The target, an XRE family transcriptional regulator from Kocuria: MQYLRSVLPHGTISVMTTHKQLALSIRSRMALRDMTQAGLADAIGMGRSALSARMGGSREFTFSELQAIAAALGVSLRDLLPATEEEQR

The starting binder, a nanobody numbered sequentially along its chain: QVQLVESGGGLVQAGGSLRLSCAASGYTDSIEFVGWFRQAPGKEREGVAAMHVASGYALYADSVKGRFTISRDKGKNTVYLQMDSLKPEDTATYYCAAREEDDPDFSWSHWGQGTQVTVSS

Backbone model:
């Protein structure tokens, strides 16, 4: 049970890409902290274009990159990664 | 072009509730996130709640999680912050903000003028 699935209302299963769910989590946490993409890139020692490629999905994040992002956003890696939702009726 | 106006602030006793409103006007089709920030005297402005408009996904600062709820009126350009179980530490000026989808640096480009919330013990 990992971060690659979610369940739509009424039991419909959708397949969401890990990058799409992860990018939303990162963008949402940047929004909450009023952090810019330049600020995040600087905090994790990544070039702006390299970060943009990962956020856009043309490159995957490595585990160490995700750890650095979580630290910069002030959350645990577990909190950064999308959780699998269970259907509940 | 987008204008944000907060209302609903005031003086309230600890343990009480307030509901802040943020009315948006102008061209809002490109807004990706809406959020609430607060700033107490002598402190840095901090994010309180943010919501991704298209999905409704919302996040909260740890200090307010379980007590505050961000929401929006599906038929109007209005965002709310329901604040329950208020504490003196919640005393601050509260700002509504909006972030545009096409902002090249993902910055908050629209801010209200703020509304004061004062929680007395």
């Amino acid at each position: 049970m990992q971060y690659l699935r979610s369940v739509l209302p009424h039991g419909t299963i959708s397949v969401m890409t890990t990058h799409k769910q992860l990018a939303l989590s990162i963008r949402s946490r940047m929004a909450l902290r009023d952090m810019t993409q330049a600020g995040l890139a600087d905090a994790i020692g990544m070039g702006r274009s390299a970060l943009s490629a990962r956020m856009g999905g043309s490159r995957e994040f490595t585990f160490s990159e995700l750890q650095a992002i979580a630290a910069a956003l002030g959350v645990s890696l577990r909190d950064l990664l999308p959780a699998t939702e269970e259907e509940q009726r | 072009q987008v204008q944000l106006v907060e209302s609903g602030g005031g003086l309230v006793q600890a343990g009480g509730s307030l509901r802040l409103s943020c009315a948006a006007s102008g061209y809002t089709d490109s807004i990706e996130f809406v959020g609430w920030f607060r700033q107490a005297p002598g402190k840095e402005r901090e994010g309180v709640a943010a919501m991704h408009v298209a999905s409704g996904y919302a996040l909260y600062a740890d200090s307010v999680k379980g007590r505050f709820t961000i929401s929006r009126d599906k038929g109007k350009n209005t965002v709310y912050l329901q604040m329950d179980s208020l504490k003196p530490e919640d005393t601050a000026t509260y700002y509504c903000a909006a972030r545009e989808e096409d902002d090249p640096d993902f910055s908050w480009s629209h801010w209200g003028q703020g509304t004061q919330v004062t929680v007395s013990s």

The site centers on a target helix bearing L24, R27, S28, R29, M30, A31 and L32, and continues through a loop containing D34 and T36 to Q37 and A38 in the next helix. The binder's CDR1 and CDR2 lie against the first helix, with a salt bridge from binder E32 to target R27, while CDR3 reaches from that helix across the loop.

All structures and binding outcomes here are computed predictions, with no assay behind them. Each design is made from, and compared with, the best one so far, called the template.

## Design 1: E101Y

The predicted effect of E101Y on binding is neutral. Neither glutamate nor tyrosine makes a lasting contact with the target from this CDR3 position, which probably explains why trading a charge for a ring matters so little. The starting binder remains the template.

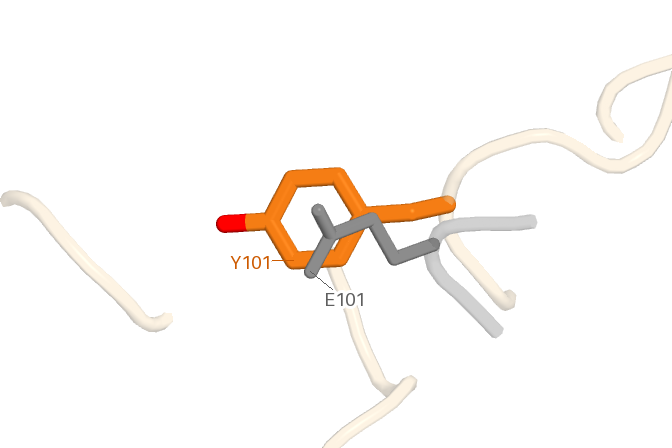
E101Y, with no target residue near enough to draw; close-ups show the old side chain in gray, the new in orange and target residues in blue. In every panel, a dashed line is a polar contact in that particular model; some don't hold up in repeat predictions, and the text doesn't count them.

## Design 2: F33L/S107F

Following F33L/S107F, the complex shows severely impaired predicted binding. In the template, F33 of CDR1 rests against target R27, S28 and A31, while S107 of CDR3 only grazes target T36. The variant cannot be placed reliably on the target. Losing a flat ring at 33 or adding bulk at 107 could be responsible, and neither substitution is kept.

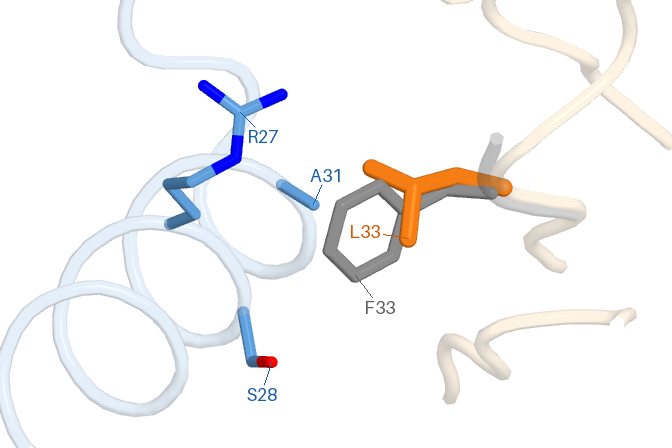
F33L beside target R27, S28 and A31, with the variant laid onto the template's pose.

## Design 3: Y57F/F106W

Y57F/F106W yields a binder expected to grip the target more firmly. In CDR2, F57 lacks the tyrosine hydroxyl but still lies against target L24 and S28. In CDR3, W106 keeps the phenylalanine's contacts with target R27 and M30 and extends to Q37 and M55. Fitting a broader ring among flexible methionines is a plausible source of the gain, although the two substitutions are not tested separately. Both enter the template.

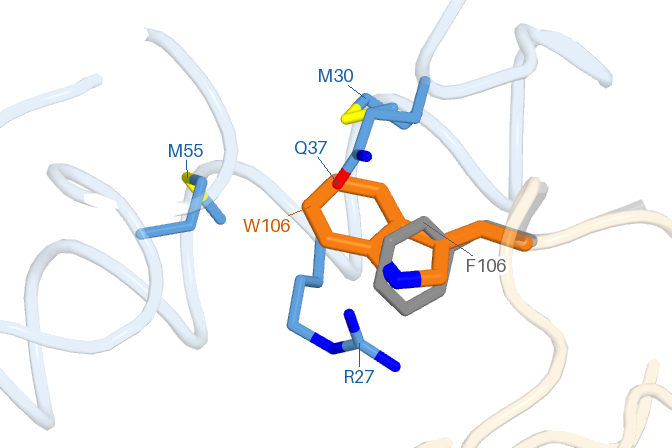
F106W with target R27, M30, Q37 and M55.

## Design 4: H52F/D105R

In the model, H52F/D105R appears to compromise binding badly. F52 in CDR2 touches target L24, as the histidine does. The template's D105, in CDR3, rests on target T36, pairs its backbone with that of Q37, hydrogen-bonds to the A38 backbone and forms a salt bridge with R48. R105 merely brushes T36, and binder A50 also loses target A31. A long, positive side chain near target R48 may displace the loop, though H52F could contribute. The pair is discarded.

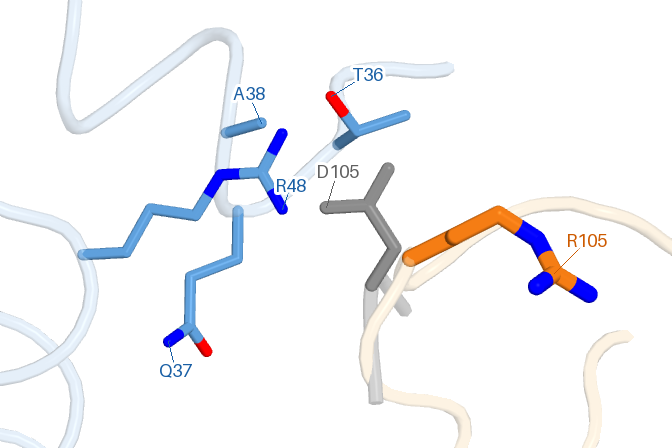
D105R with target T36, Q37, A38 and R48.

## Design 5: F57H/D105F

With F57H/D105F in place, the target is predicted to be engaged far worse than by the template. The more polar H57 no longer settles against target L24 and S28. F105 only skims target T36 and Q37, without the aspartate's hydrogen bonds or salt bridge, and binder A50 again parts from target A31. Bulk at 105 is a suspect common to this design and the previous one, but each includes another substitution. The template stands.

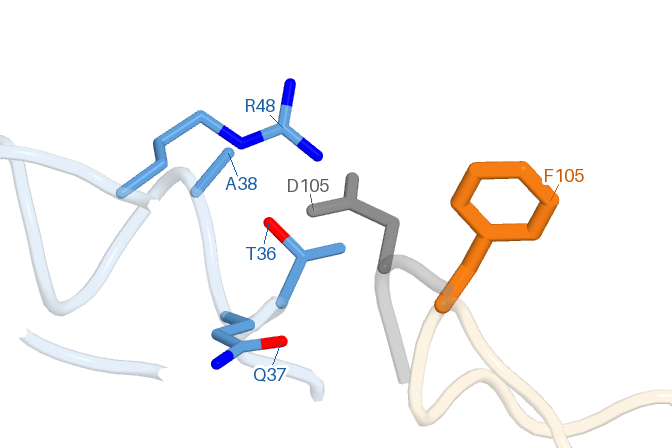
D105F with target T36, Q37, A38 and R48.

## Design 6: W108Y

With W108Y, predicted binding improves. Both of these CDR3 side chains hydrogen-bond to the backbone of target A31 and lie against A31 and D34. The smaller ring may present its hydrogen-bond donor more comfortably, but the contacts themselves do not explain the gain. Y108 is carried forward.

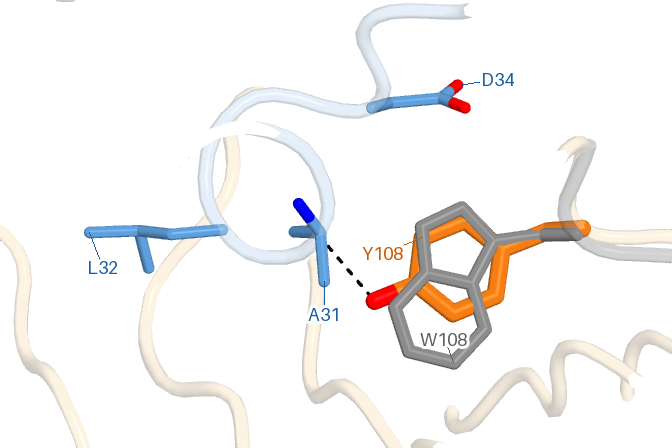
W108Y with target A31, L32 and D34.

## Design 7: A50E

The computed effect of A50E is detrimental. A50 in CDR2 sits against target A31 and L32; glutamate keeps those neighbors and also reaches S28. It gains no salt bridge or hydrogen bond, so the likely cost is stripping water from a charge on a largely nonpolar patch. Alanine stays.

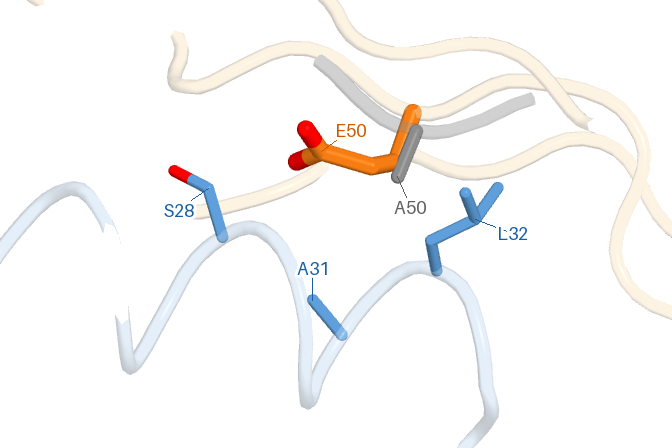
A50E with target S28, A31 and L32.

## Design 8: F57M/L59A

Following F57M/L59A, the modelled complex shows essentially unchanged binding. In the current template F57 leans on target S28, whereas M57 leans on L24. Its CDR2 neighbor A59 retains the leucine's contacts with target S28 and R29 and adds L32, while binder K65 comes near the like charge of target R29. This edge of the interface seems able to rearrange, perhaps with offsetting effects. Neither substitution is adopted.

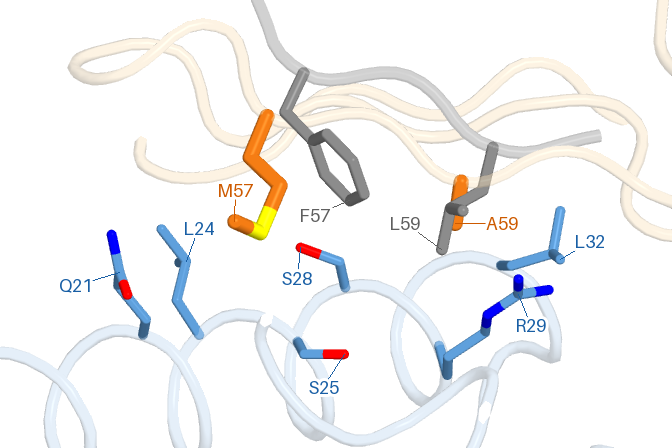
F57M/L59A with target Q21, L24, S25, S28, R29 and L32.

## Design 9: Y108P

Y108P yields a binder predicted to hold the target far less firmly. Proline has no hydrogen-bond donor to offer the backbone of target A31, and the packing against A31 and D34 disappears too. Elsewhere in CDR3, P104 loses a backbone hydrogen bond to target R48 and D105 loses its hold on target T36, suggesting that the constrained proline also reshapes the loop. Tyrosine is retained.

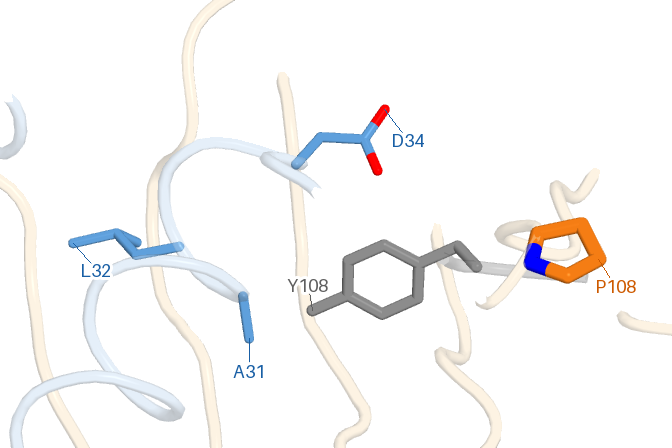
Y108P with target A31, L32 and D34.

## Design 10: D105A

D105A appears to be neutral in the prediction. Alanine gives up the aspartate's interactions with target T36, A38 and R48, and binder P104 loses its bond to R48, but the backbone pairing with target Q37 survives. The side-chain interactions may therefore be worth little, as is common for polar contacts that compete with water. Their loss alone seems insufficient to explain designs 4 and 5, where the backbone pairing also breaks. The template keeps D105.

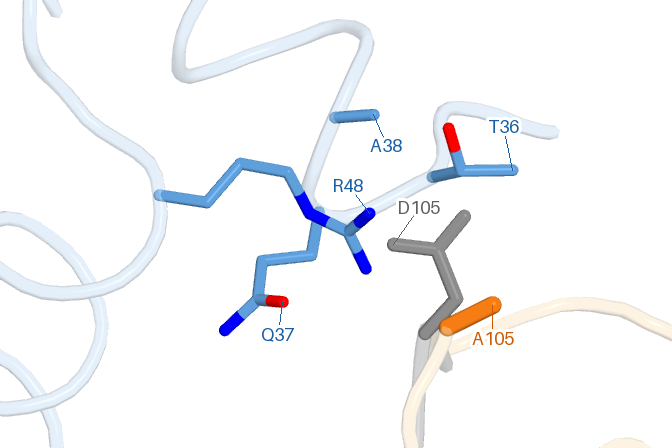
D105A with target T36, Q37, A38 and R48.

## Design 11: F33W

With F33W in place, the target is expected to be engaged less well than by the template. Tryptophan keeps target S28 and A31 but exchanges R27 for L24. Binder L59 gains target L32, while binder H52 loses L24 and binder P104 and D105 lose their links to target R48. These scattered changes suggest that the larger ring shifts the binder on the helix. F33 stays.

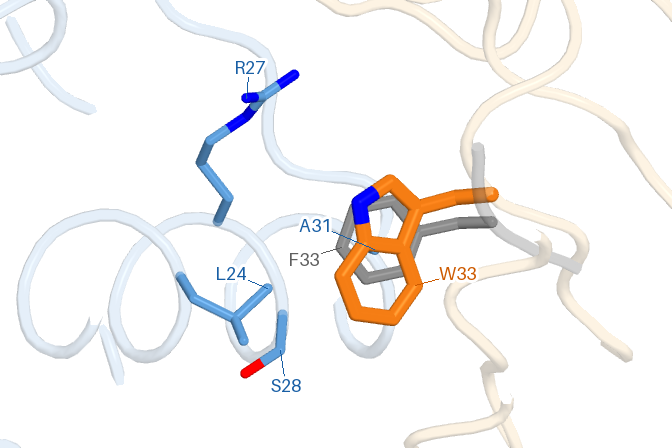
F33W with target L24, R27, S28 and A31.

## Design 12: F33K

With F33K, predicted binding weakens sharply. The phenylalanine's packing on target R27, S28 and A31 is replaced by no dependable binding arrangement at all. Lysine lacks a flat face and would bring a positive charge near R27. Together with the other variants at 33, this suggests a close fit to phenylalanine's size and shape. The substitution is dropped.

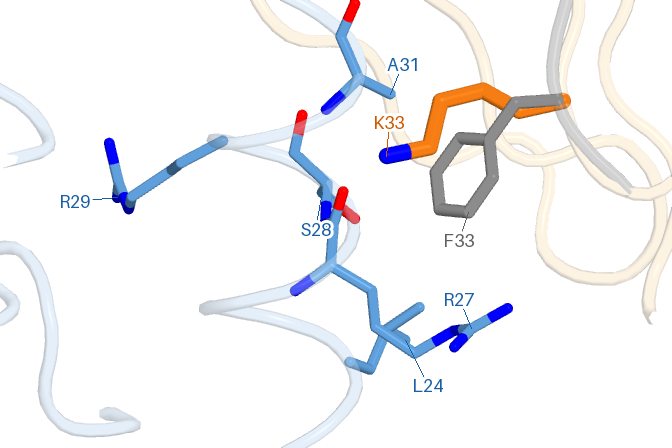
F33K beside target L24, R27, S28, R29 and A31, with the variant laid onto the template's pose.

## Design 13: R99I

The predicted effect of R99I is favorable. Both residues touch target A31 from CDR3, so no new contact accounts for the gain. A compact hydrocarbon may suit the alanine's methyl group better, and it removes a positive charge facing an arginine-bearing helix. I99 joins the template.

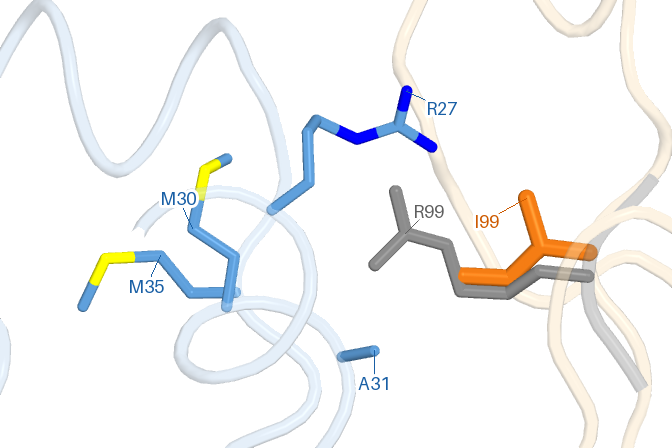
R99I with target R27, M30, A31 and M35.

## Design 14: D105E

Following D105E, the complex shows about the same computed binding. The longer acid loses the side-chain hydrogen bonds to target T36 and the Q37 backbone. It still rests on T36, pairs its own backbone with Q37, bonds to the A38 backbone and bridges to R48, so the extra methylene seems easily accommodated. The template is unchanged.

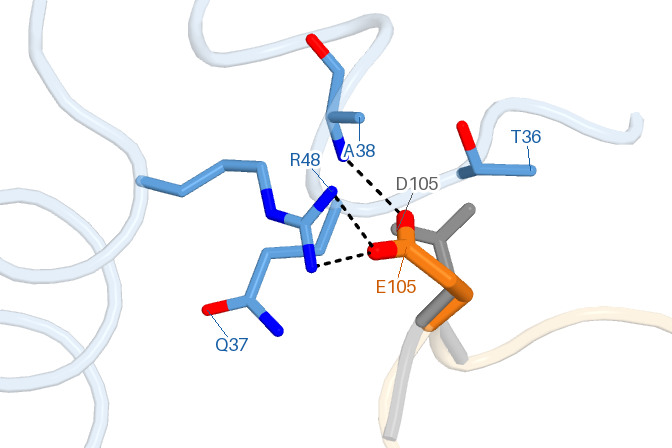
D105E with target T36, Q37, A38 and R48.

## Design 15: Y108P

Y108P, now made alongside I99, yields a binder expected to grip much less firmly than the template. Proline touches target D34 this time, but the hydrogen bond and packing with target A31 are again absent, and binder D105 loses its hydrogen bond to target T36. Contact with D34 apparently cannot replace the ring's hold on A31. Y108 remains.

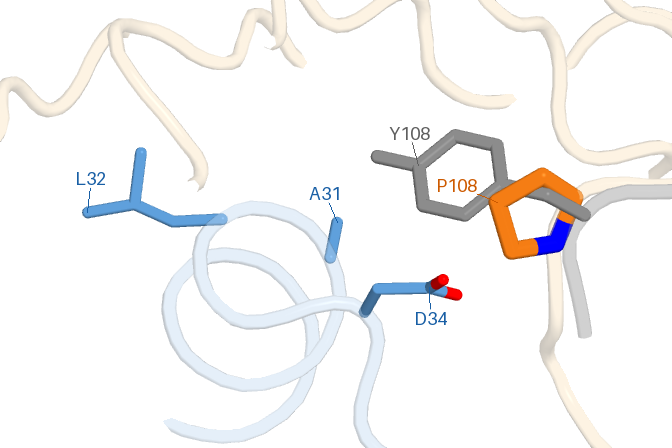
Y108P in the I99 background, with target A31, L32 and D34.

## Design 16: S55T

In the model, S55T appears to be neutral. Serine and threonine at this CDR2 position each make only glancing contact with target L24, so the added methyl group probably buries little surface. It is not carried forward.

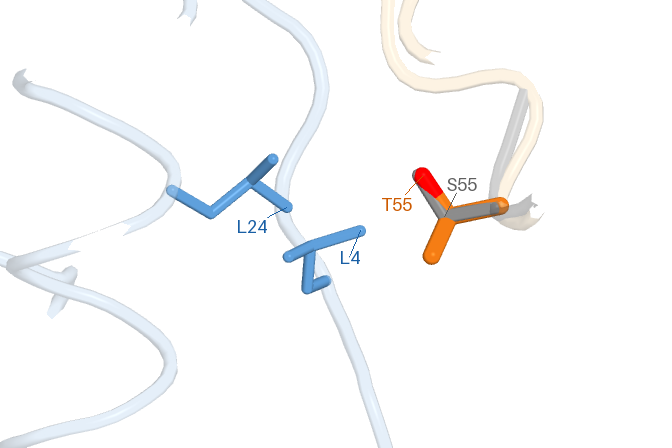
S55T with target L4 and L24.

## Design 17: D105N

With D105N in place, the target is predicted to be engaged about as well as by the template. Asparagine loses the hydrogen bond to target T36 but keeps the packing there and the bonds to the Q37 and A38 backbones. A hydrogen bond to target R48 replaces the salt bridge, and binder W106 gains contact with target L51. As with alanine, the negative charge seems dispensable. The template retains D105.

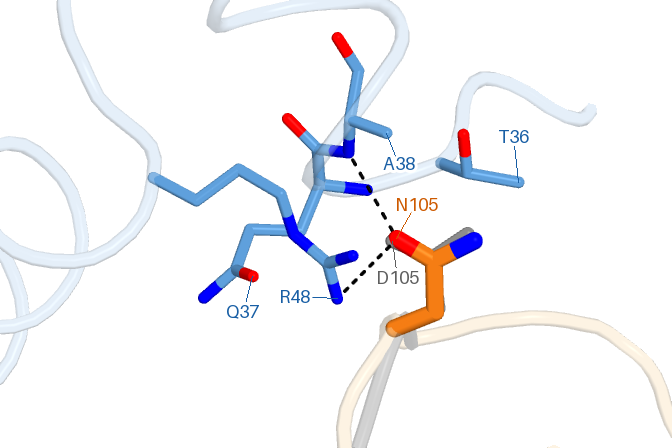
D105N with target T36, Q37, A38 and R48.

## What the target asks of a binder

The best design is design 13, which carries Y57F/R99I/F106W/W108Y and is predicted to bind far better than the starting nanobody, with a confidently modelled interface.

Its sequence: QVQLVESGGGLVQAGGSLRLSCAASGYTDSIEFVGWFRQAPGKEREGVAAMHVASGFALYADSVKGRFTISRDKGKNTVYLQMDSLKPEDTATYYCAAIEEDDPDWSYSHWGQGTQVTVSS

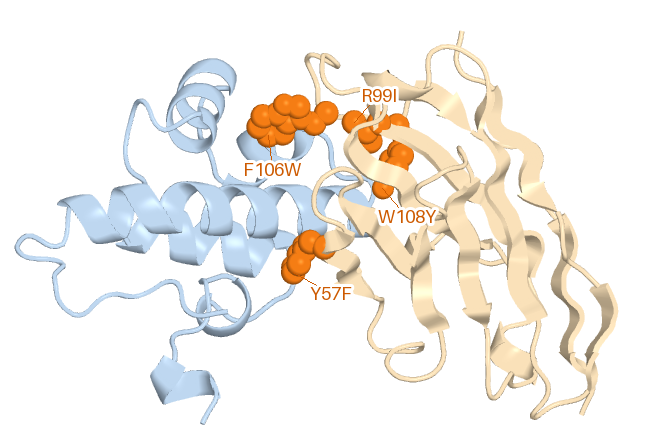
The final complex, with the target in pale blue, the binder in pale orange and the side chains that differ from the start as orange spheres.

The predictions favor a snug, largely nonpolar surface around target A31. On the binder, this means phenylalanine at 33, alanine at 50, isoleucine at 99 and, at 108, an aromatic ring that can hydrogen-bond to the A31 backbone, with tyrosine preferred to tryptophan. They also favor tryptophan at 106, reaching target M30 and M55, although its benefit is seen only together with F57.

At binder position 105, every tolerated residue preserves the backbone pairing with target Q37, and aspartate, glutamate, asparagine and alanine fare alike. Binder positions 55 and 101 accept the changes tried, as do 57 and 59 when methionine and alanine are introduced together. Salt bridges from binder E32 to target R27 and from framework R45 to target D34 appear in the final model, but their value is untested.

The predictions argue against lysine or tryptophan at binder position 33, glutamate at 50 and proline at 108. Leucine at 33 and arginine or phenylalanine at 105 are also best avoided, on the weaker evidence of paired substitutions.